Engineer: The target is an Rhs element Vgr protein from Cytophagales: MEVGPGSTLILSEQAKKKPALYIGPGAQLVVKKGGTLELQPHTKVTIAGQLIVEEGAHFDRSPLAEVQQLGTDKLRAK

The starting binder is a nanobody: QVQLQESGGGLVQAGGSLRLSCAASGSGRSIFSMGWYRQAPGKQREFVAISDRSVIEYAGSVKGRFTISRDNAKNTVYLQMNSLEPEDTAVYYCNVNQNNREYWGQGTQVTVSA

A model of the two together, with the target as the first chain:
């Protein structure tokens, strides 16, 4: 799944502390050049697959957001 | 690339007040997240206050005494510190988070004497 050029995906806090986004094992989200992923305050994102932020893409993560990584992979800018 | 310039630190007696300022420059994009952290000698850096979009939060130890505010036209965040206590003595750091990067100022010393 991709956030393409000129697109912004905005994720916000969900009821009952549910993740606004869950990337399952073997799945990926790619933020492509010119795309933006924004995590608003108190947003939870759970990553069991991969979140890939390409060079020229933007990942605007609030420090109040929670990014939970499962497994051995780390969030990487590409 | 964001650069941060802090000012307003100093020596003050307990019960006194100080106002810290932090100006951000070098960003080509709007800055949504600006905050304050502090580090006392021998301790880990700790959260003080943050202004992020429409959300403002404070550490429990400063709530009611400190007020964060900002001037978005100047990309500047302020920390009004009232009713200062010796336990507030620390180096205060401005923080910006943008594009999954953390930017920190050099810090400004605040010293509160009994």
């Amino acid at each position: 799944m991709e956030v393409g050029p000129g697109s912004t995906l905005i994720l916000s806090e969900q009821a009952k502390k549910k993740p606004a986004l869950y990337i399952g094992p073997g799945a990926q989200l790619v933020v492509k050049k010119g795309g933006t992923l924004e995590l608003q305050p108190h947003t939870k994102v759970t990553i069991a697959g991969q979140l890939i932020v390409e060079e020229g893409a933007h990942f605007d993560r609030s420090p109040l957001a929670e990014v939970q990584q499962l497994g051995t992979d780390k969030l990487r800018a590409k | 690339q964001v650069q941060l310039q802090e000012s307003g630190g100093g020596l003050v007696q307990a019960g006194g007040s100080l106002r810290l300022s932090c100006a951000a420059s070098g960003s080509g994009r709007s800055i949504f997240s600006m905050g304050w952290y502090r580090q006392a000698p021998g301790k880990q850096r700790e959260f003080v206050a943050i202004s992020d979009r429409s959300v403002i939060e404070y550490a429990g130890s400063v709530k009611g005494r400190f007020t964060i505010s900002r001037d978005n036209a100047k990309n500047t965040v302020y920390l009004q510190m009232n009713s200062l206590e010796p336990e507030d003595t620390a180096v205060y750091y401005c923080n910006v988070n943008q594009n999954n990067r953390e930017y920190w100022g050099q810090g400004t010393q605040v010293t509160v004497s009994a």

Where does it sit?

Analyst: Against the target's strand residues Glu38 and His58 to Asp60, and the adjoining loops, Gln40 to His42 and Ser62 to Leu64. All structures and binding effects here are computed, not measured. Numbering runs sequentially along each chain, without an antibody scheme.

Engineer: What comes of changing the binder's aspartate 52 to asparagine and arginine 53 to isoleucine, in CDR2?

Analyst: Predicted binding is essentially unchanged, so the starting design remains the incumbent, our best so far. Asn52 keeps the hydrogen bond to target Ser62, while Ile53 gives up a salt bridge to target Glu38. New packing by binder Phe32 and Phe47 may compensate.

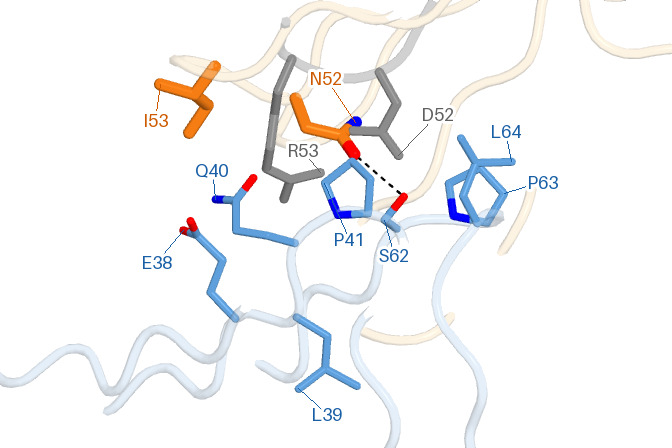
Aspartate 52 to asparagine and arginine 53 to isoleucine near target Glu38 and Ser62, with old side chains gray, new ones orange and target residues blue. These views use one predicted model apiece and draw its polar contacts as dashes; the description keeps to bonds found in a majority of the models.

Engineer: And asparagine 100 to phenylalanine, in CDR3?

Analyst: That is predicted to diminish binding sharply. Asn100 lies against target Phe59, and their backbones share a hydrogen bond. The candidate has no reliable placement, perhaps because the bulky ring disturbs that pairing.

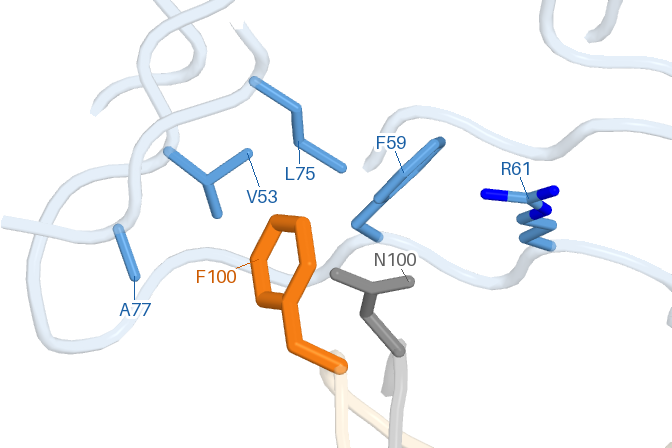
Asparagine 100 to phenylalanine, beside target Phe59 and Arg61.

Engineer: How about arginine 29 to lysine in CDR1, with glutamate 57 to arginine in CDR2?

Analyst: This candidate is expected to be a much weaker binder, with no trustworthy pose. Arg29 forms a salt bridge with target Asp60, and Glu57 hydrogen-bonds to target His42. Lysine's shorter reach or the charge reversal could be responsible.

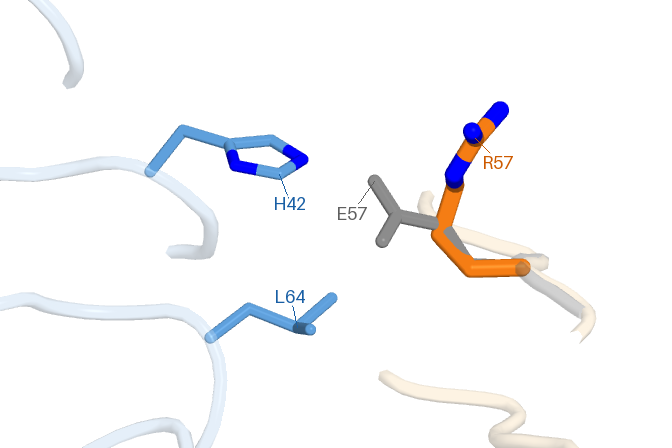
Glutamate 57 to arginine, overlaid on the earlier pose near target His42 and Leu64.

Engineer: Asparagine 97 to tryptophan and asparagine 100 to tyrosine, both in CDR3?

Analyst: The pair is computed to be strongly unfavorable. The small asparagines rest against target Pro63 and Phe59, respectively. Aromatics may not fit there, though the new contacts are uncertain.

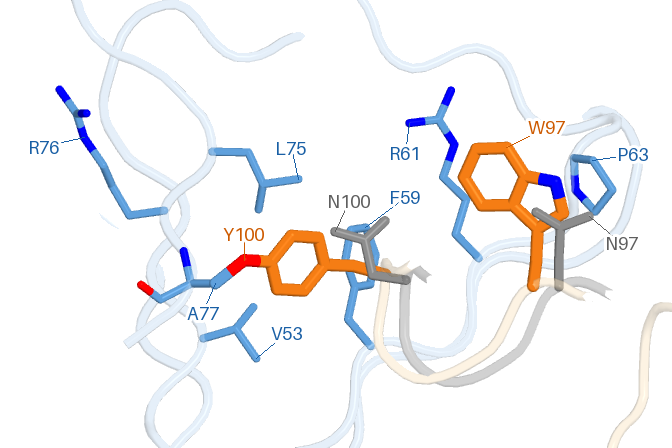
Asparagine 97 to tryptophan and asparagine 100 to tyrosine, near target Pro63 and Phe59.

Engineer: What about isoleucine 50 to glutamine in CDR2, plus asparagine 99 to phenylalanine in CDR3?

Analyst: Predicted binding falls steeply, and no convincing complex emerges. Ile50 covers target Pro63 and Leu64, while Asn99 hydrogen-bonds to the backbone of target Phe59. Glutamine brings polarity to a greasy patch, and phenylalanine's side chain cannot supply that bond.

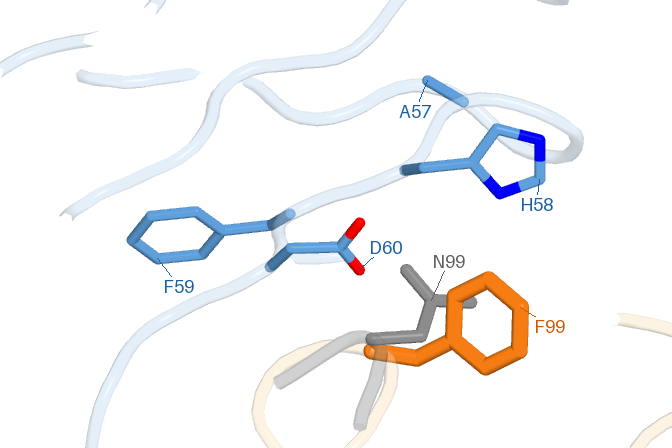
Asparagine 99 to phenylalanine, alongside target His58, Phe59 and Asp60.

Engineer: And isoleucine 50 to valine alone?

Analyst: It is predicted to diminish binding. The pose becomes uncertain, suggesting that even one lost carbon matters for reaching target Pro63 and Leu64.

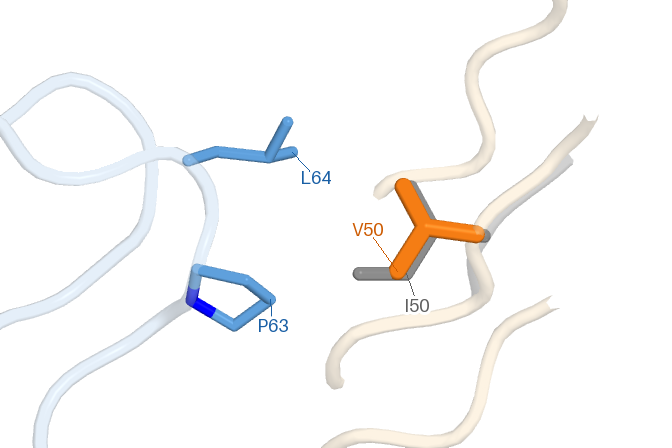
Isoleucine 50 to valine, facing target Pro63 and Leu64.

Engineer: Isoleucine 50 to glutamate, with arginine 53 to lysine?

Analyst: A far weaker binder is expected, without a dependable pose. Glutamate would put charge against nonpolar target Pro63 and Leu64, and lysine may not reproduce arginine's bridge to target Glu38. Their effects cannot be separated.

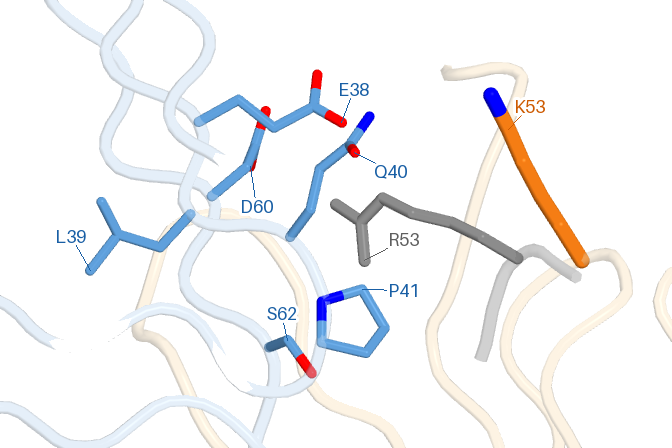
Arginine 53 to lysine, overlaid on the earlier pose near target Glu38 and Gln40.

Engineer: How does isoleucine 50 to leucine fare with asparagine 100 to threonine?

Analyst: The combination is computed to be highly unfavorable, and its docking is unresolved. Both substitutions move a branch point while roughly preserving size and polarity, so shape may matter against target Pro63, Leu64 or Phe59.

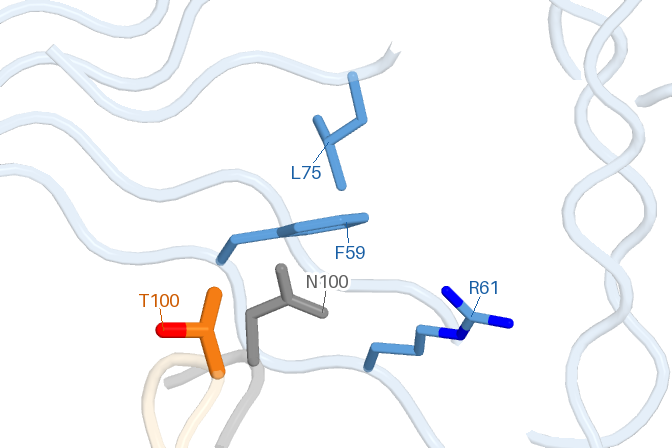
Asparagine 100 to threonine, near target Phe59 and Arg61.

Engineer: Aspartate 52 to phenylalanine and asparagine 97 to tyrosine?

Analyst: Together they are predicted to diminish binding. Phenylalanine cannot keep aspartate's hydrogen bond to target Ser62, and tyrosine may crowd target Pro63. Without a reliable pose, both explanations are tentative.

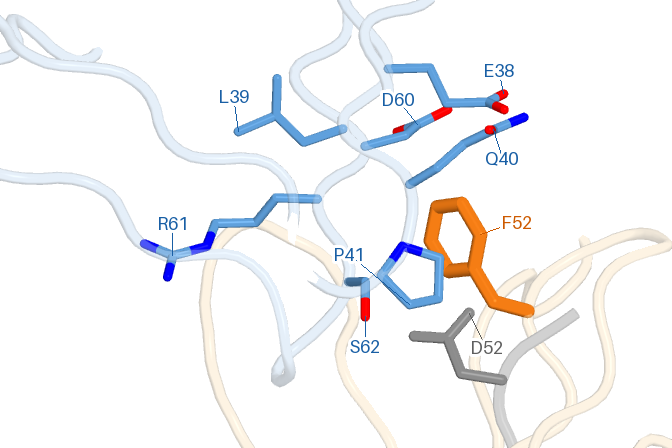
Aspartate 52 to phenylalanine, near target Pro41 and Ser62.

Engineer: What does arginine 29 to threonine do?

Analyst: It is expected to give a weaker binder, of uncertain placement. Short, neutral threonine cannot form the salt bridge to target Asp60 and probably falls short of target His58. The starting design is still the incumbent.

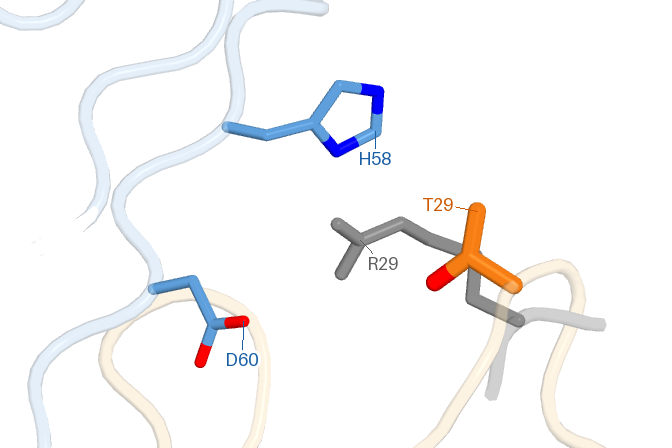
Arginine 29 to threonine, beside target His58 and Asp60.

Engineer: And valine 55 to arginine, in CDR2?

Analyst: This is predicted to boost binding, and the candidate becomes the incumbent. Arginine's long stem keeps valine's contact with target Pro41. Binder Phe32 gains packing with target Arg61 and Ser62, and binder Asp52 with that same serine, although Asn99 leaves target His58. The benefit may come from better overall seating.

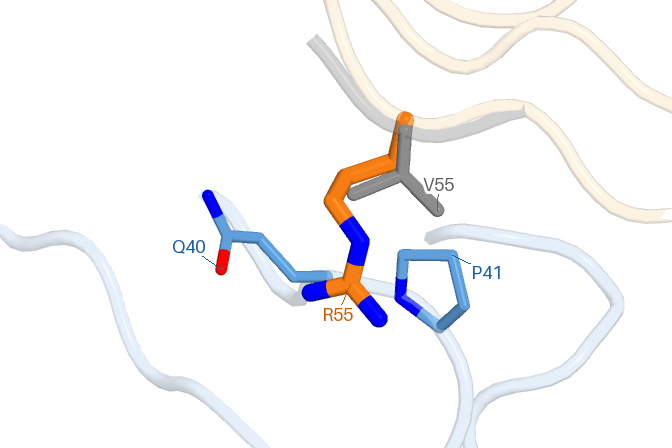
Valine 55 to arginine near target Gln40 and Pro41, with the old binder overlaid on the new pose.

Engineer: Serine 33 to alanine, in CDR1?

Analyst: It is computed to be unfavorable. Serine only grazes target Pro63, and alanine makes no lasting contact. Asn99 regains target His58, but Ile50 loses target Leu64, and Asp52 loses target Pro41 and its hydrogen bond to Ser62. The effect looks indirect.

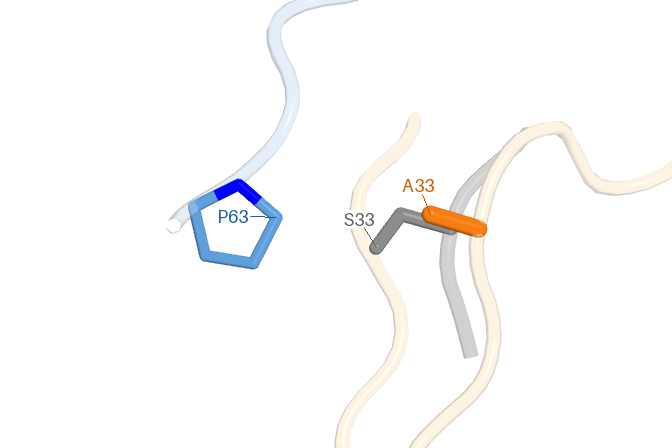
Serine 33 to alanine, near target Pro63.

Engineer: What about arginine 53 to asparagine with glutamate 57 to threonine?

Analyst: This candidate is expected to be a weaker binder. The incumbent's Arg53 bridges target Glu38 and Asp60, whereas asparagine only hydrogen-bonds to the former. Thr57 retains target Leu64 but loses target His42. Either loss could matter.

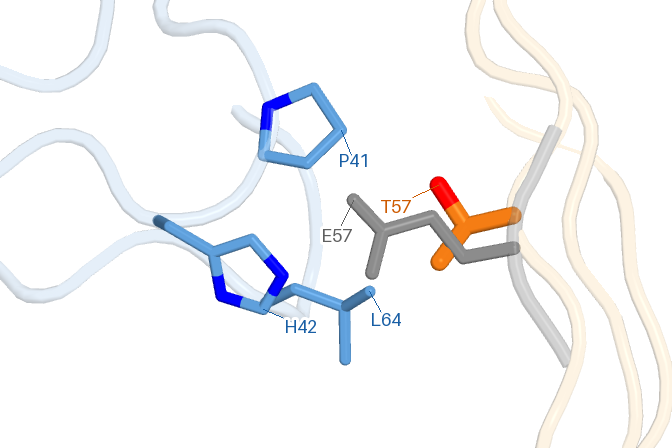
Glutamate 57 to threonine, near target Pro41, His42 and Leu64.

Engineer: And serine 33 to alanine together with aspartate 52 to glutamate?

Analyst: The pair is predicted to boost binding, and both join Arg55 in the incumbent. Ala33 again makes no lasting contact, while Glu52 preserves those with target Pro41 and Ser62. Binder Ser54 gains a hydrogen bond to target Gln40, and Glu57 reaches target Pro41, though some other contacts lapse. Since alanine alone is unfavorable, the longer acid appears to make the difference, at least alongside Ala33.

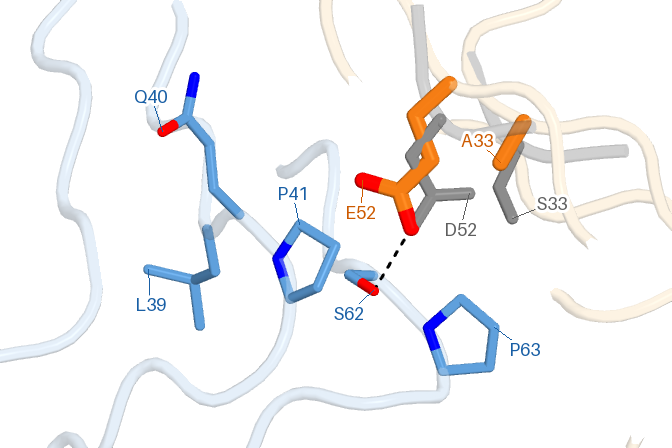
Serine 33 to alanine and aspartate 52 to glutamate, near target Pro41, Ser62 and Pro63.

Engineer: Serine 30 to arginine in CDR1, with glutamine 98 to aspartate in CDR3?

Analyst: A stronger binder is expected, so this becomes the incumbent. The contacts do not explain why. Neither residue at position 30 steadily touches the target, Phe32 loses target Ser62, and Asp98 puts a like charge near target Asp60, which glutamine only brushed.

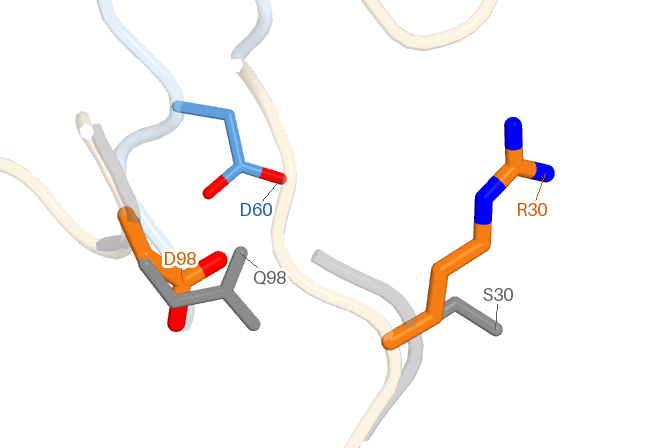
Serine 30 to arginine and glutamine 98 to aspartate, with target Asp60.

Engineer: How about arginine 29 to asparagine and asparagine 99 to leucine?

Analyst: They are predicted to diminish binding greatly, leaving no credible pose. The likely cost is losing both the charge that pairs with target Asp60 and the amide that bonds to target Phe59's backbone.

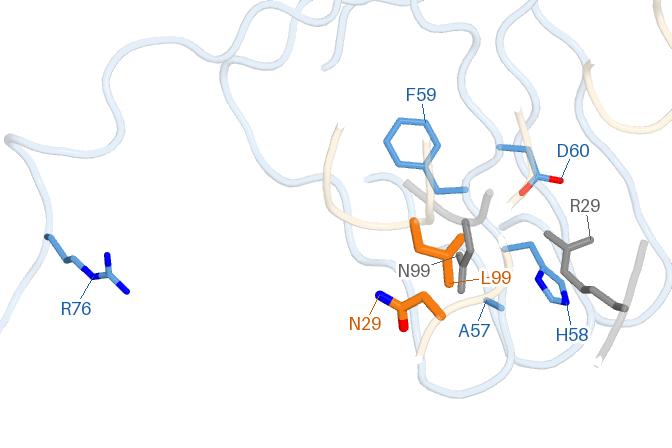
Arginine 29 to asparagine and asparagine 99 to leucine, near target His58, Phe59 and Asp60.

Engineer: Asparagine 97 to phenylalanine and glutamate 102 to aspartate, in CDR3?

Analyst: That is computed to be very unfavorable, with the placement in doubt. Asn97 sits against target Pro63, which binder Glu102 merely skims. Crowding by the ring would fit the other aromatics at 97, but none appears alone.

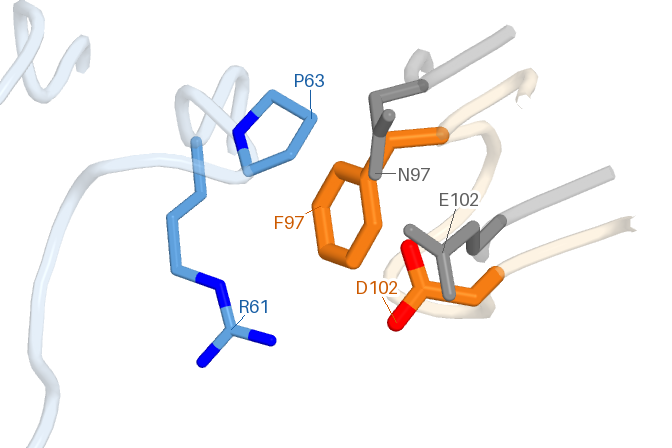
Asparagine 97 to phenylalanine and glutamate 102 to aspartate, near target Arg61 and Pro63.

Engineer: And arginine 53 to lysine with aspartate 98 to asparagine?

Analyst: The candidate is expected to be a much weaker binder and cannot be placed reliably. Lysine may not span target Glu38 and Asp60 as arginine does. Yet an earlier candidate tolerates isoleucine there, so losing binder Asp98 could also matter, despite its apparent repulsion from target Asp60.

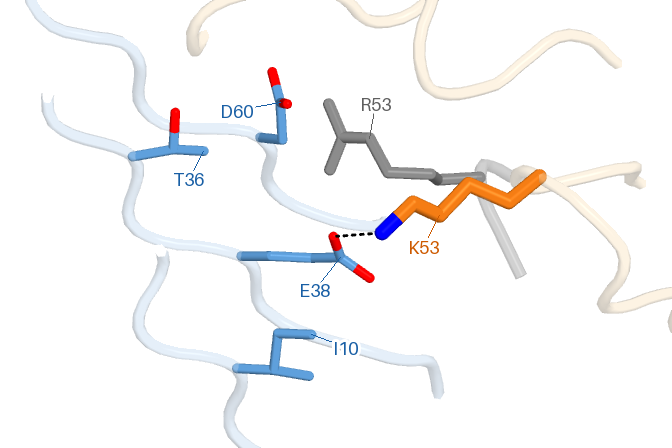
Arginine 53 to lysine, near target Glu38 and Asp60.

Engineer: Which design is best overall?

Analyst: The incumbent carrying Arg30, Ala33, Glu52, Arg55 and Asp98. It has a confidently modelled interface and is predicted to bind far more strongly than the start: QVQLQESGGGLVQAGGSLRLSCAASGSGRRIFAMGWYRQAPGKQREFVAISERSRIEYAGSVKGRFTISRDNAKNTVYLQMNSLEPEDTAVYYCNVNDNNREYWGQGTQVTVSA

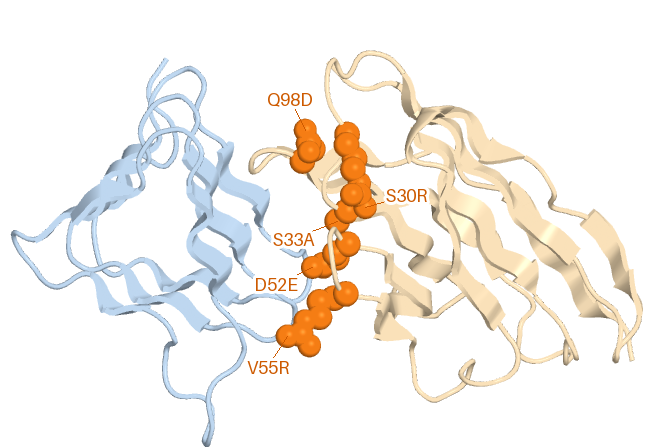
The whole final complex, with the target pale blue, the binder pale orange and side chains that differ from the start as orange spheres.

Engineer: So what does this target want from a binder?

Analyst: The predictions favor arginines at binder positions 29 and 53, facing the target's acidic Asp60 and Glu38, and isoleucine at 50 against target Pro63. They favor compact asparagines at 97, beside that proline, and at 99 and 100, hydrogen-bonding along the strand around target Phe59. By the target loops bearing Pro41 and Ser62, they prefer long side chains that both pack and hydrogen-bond: binder Arg55, Glu57, and Glu52 accompanied by Ala33. Binder Arg30 and Asp98 are supported only as a pair.

They argue against shortening 29 or 50, introducing Ala33 alone, and placing phenylalanine at 100. Aromatics at 97 or 99, polar residues at 50 and lysine in place of arginine also look risky, though that evidence comes from combined substitutions.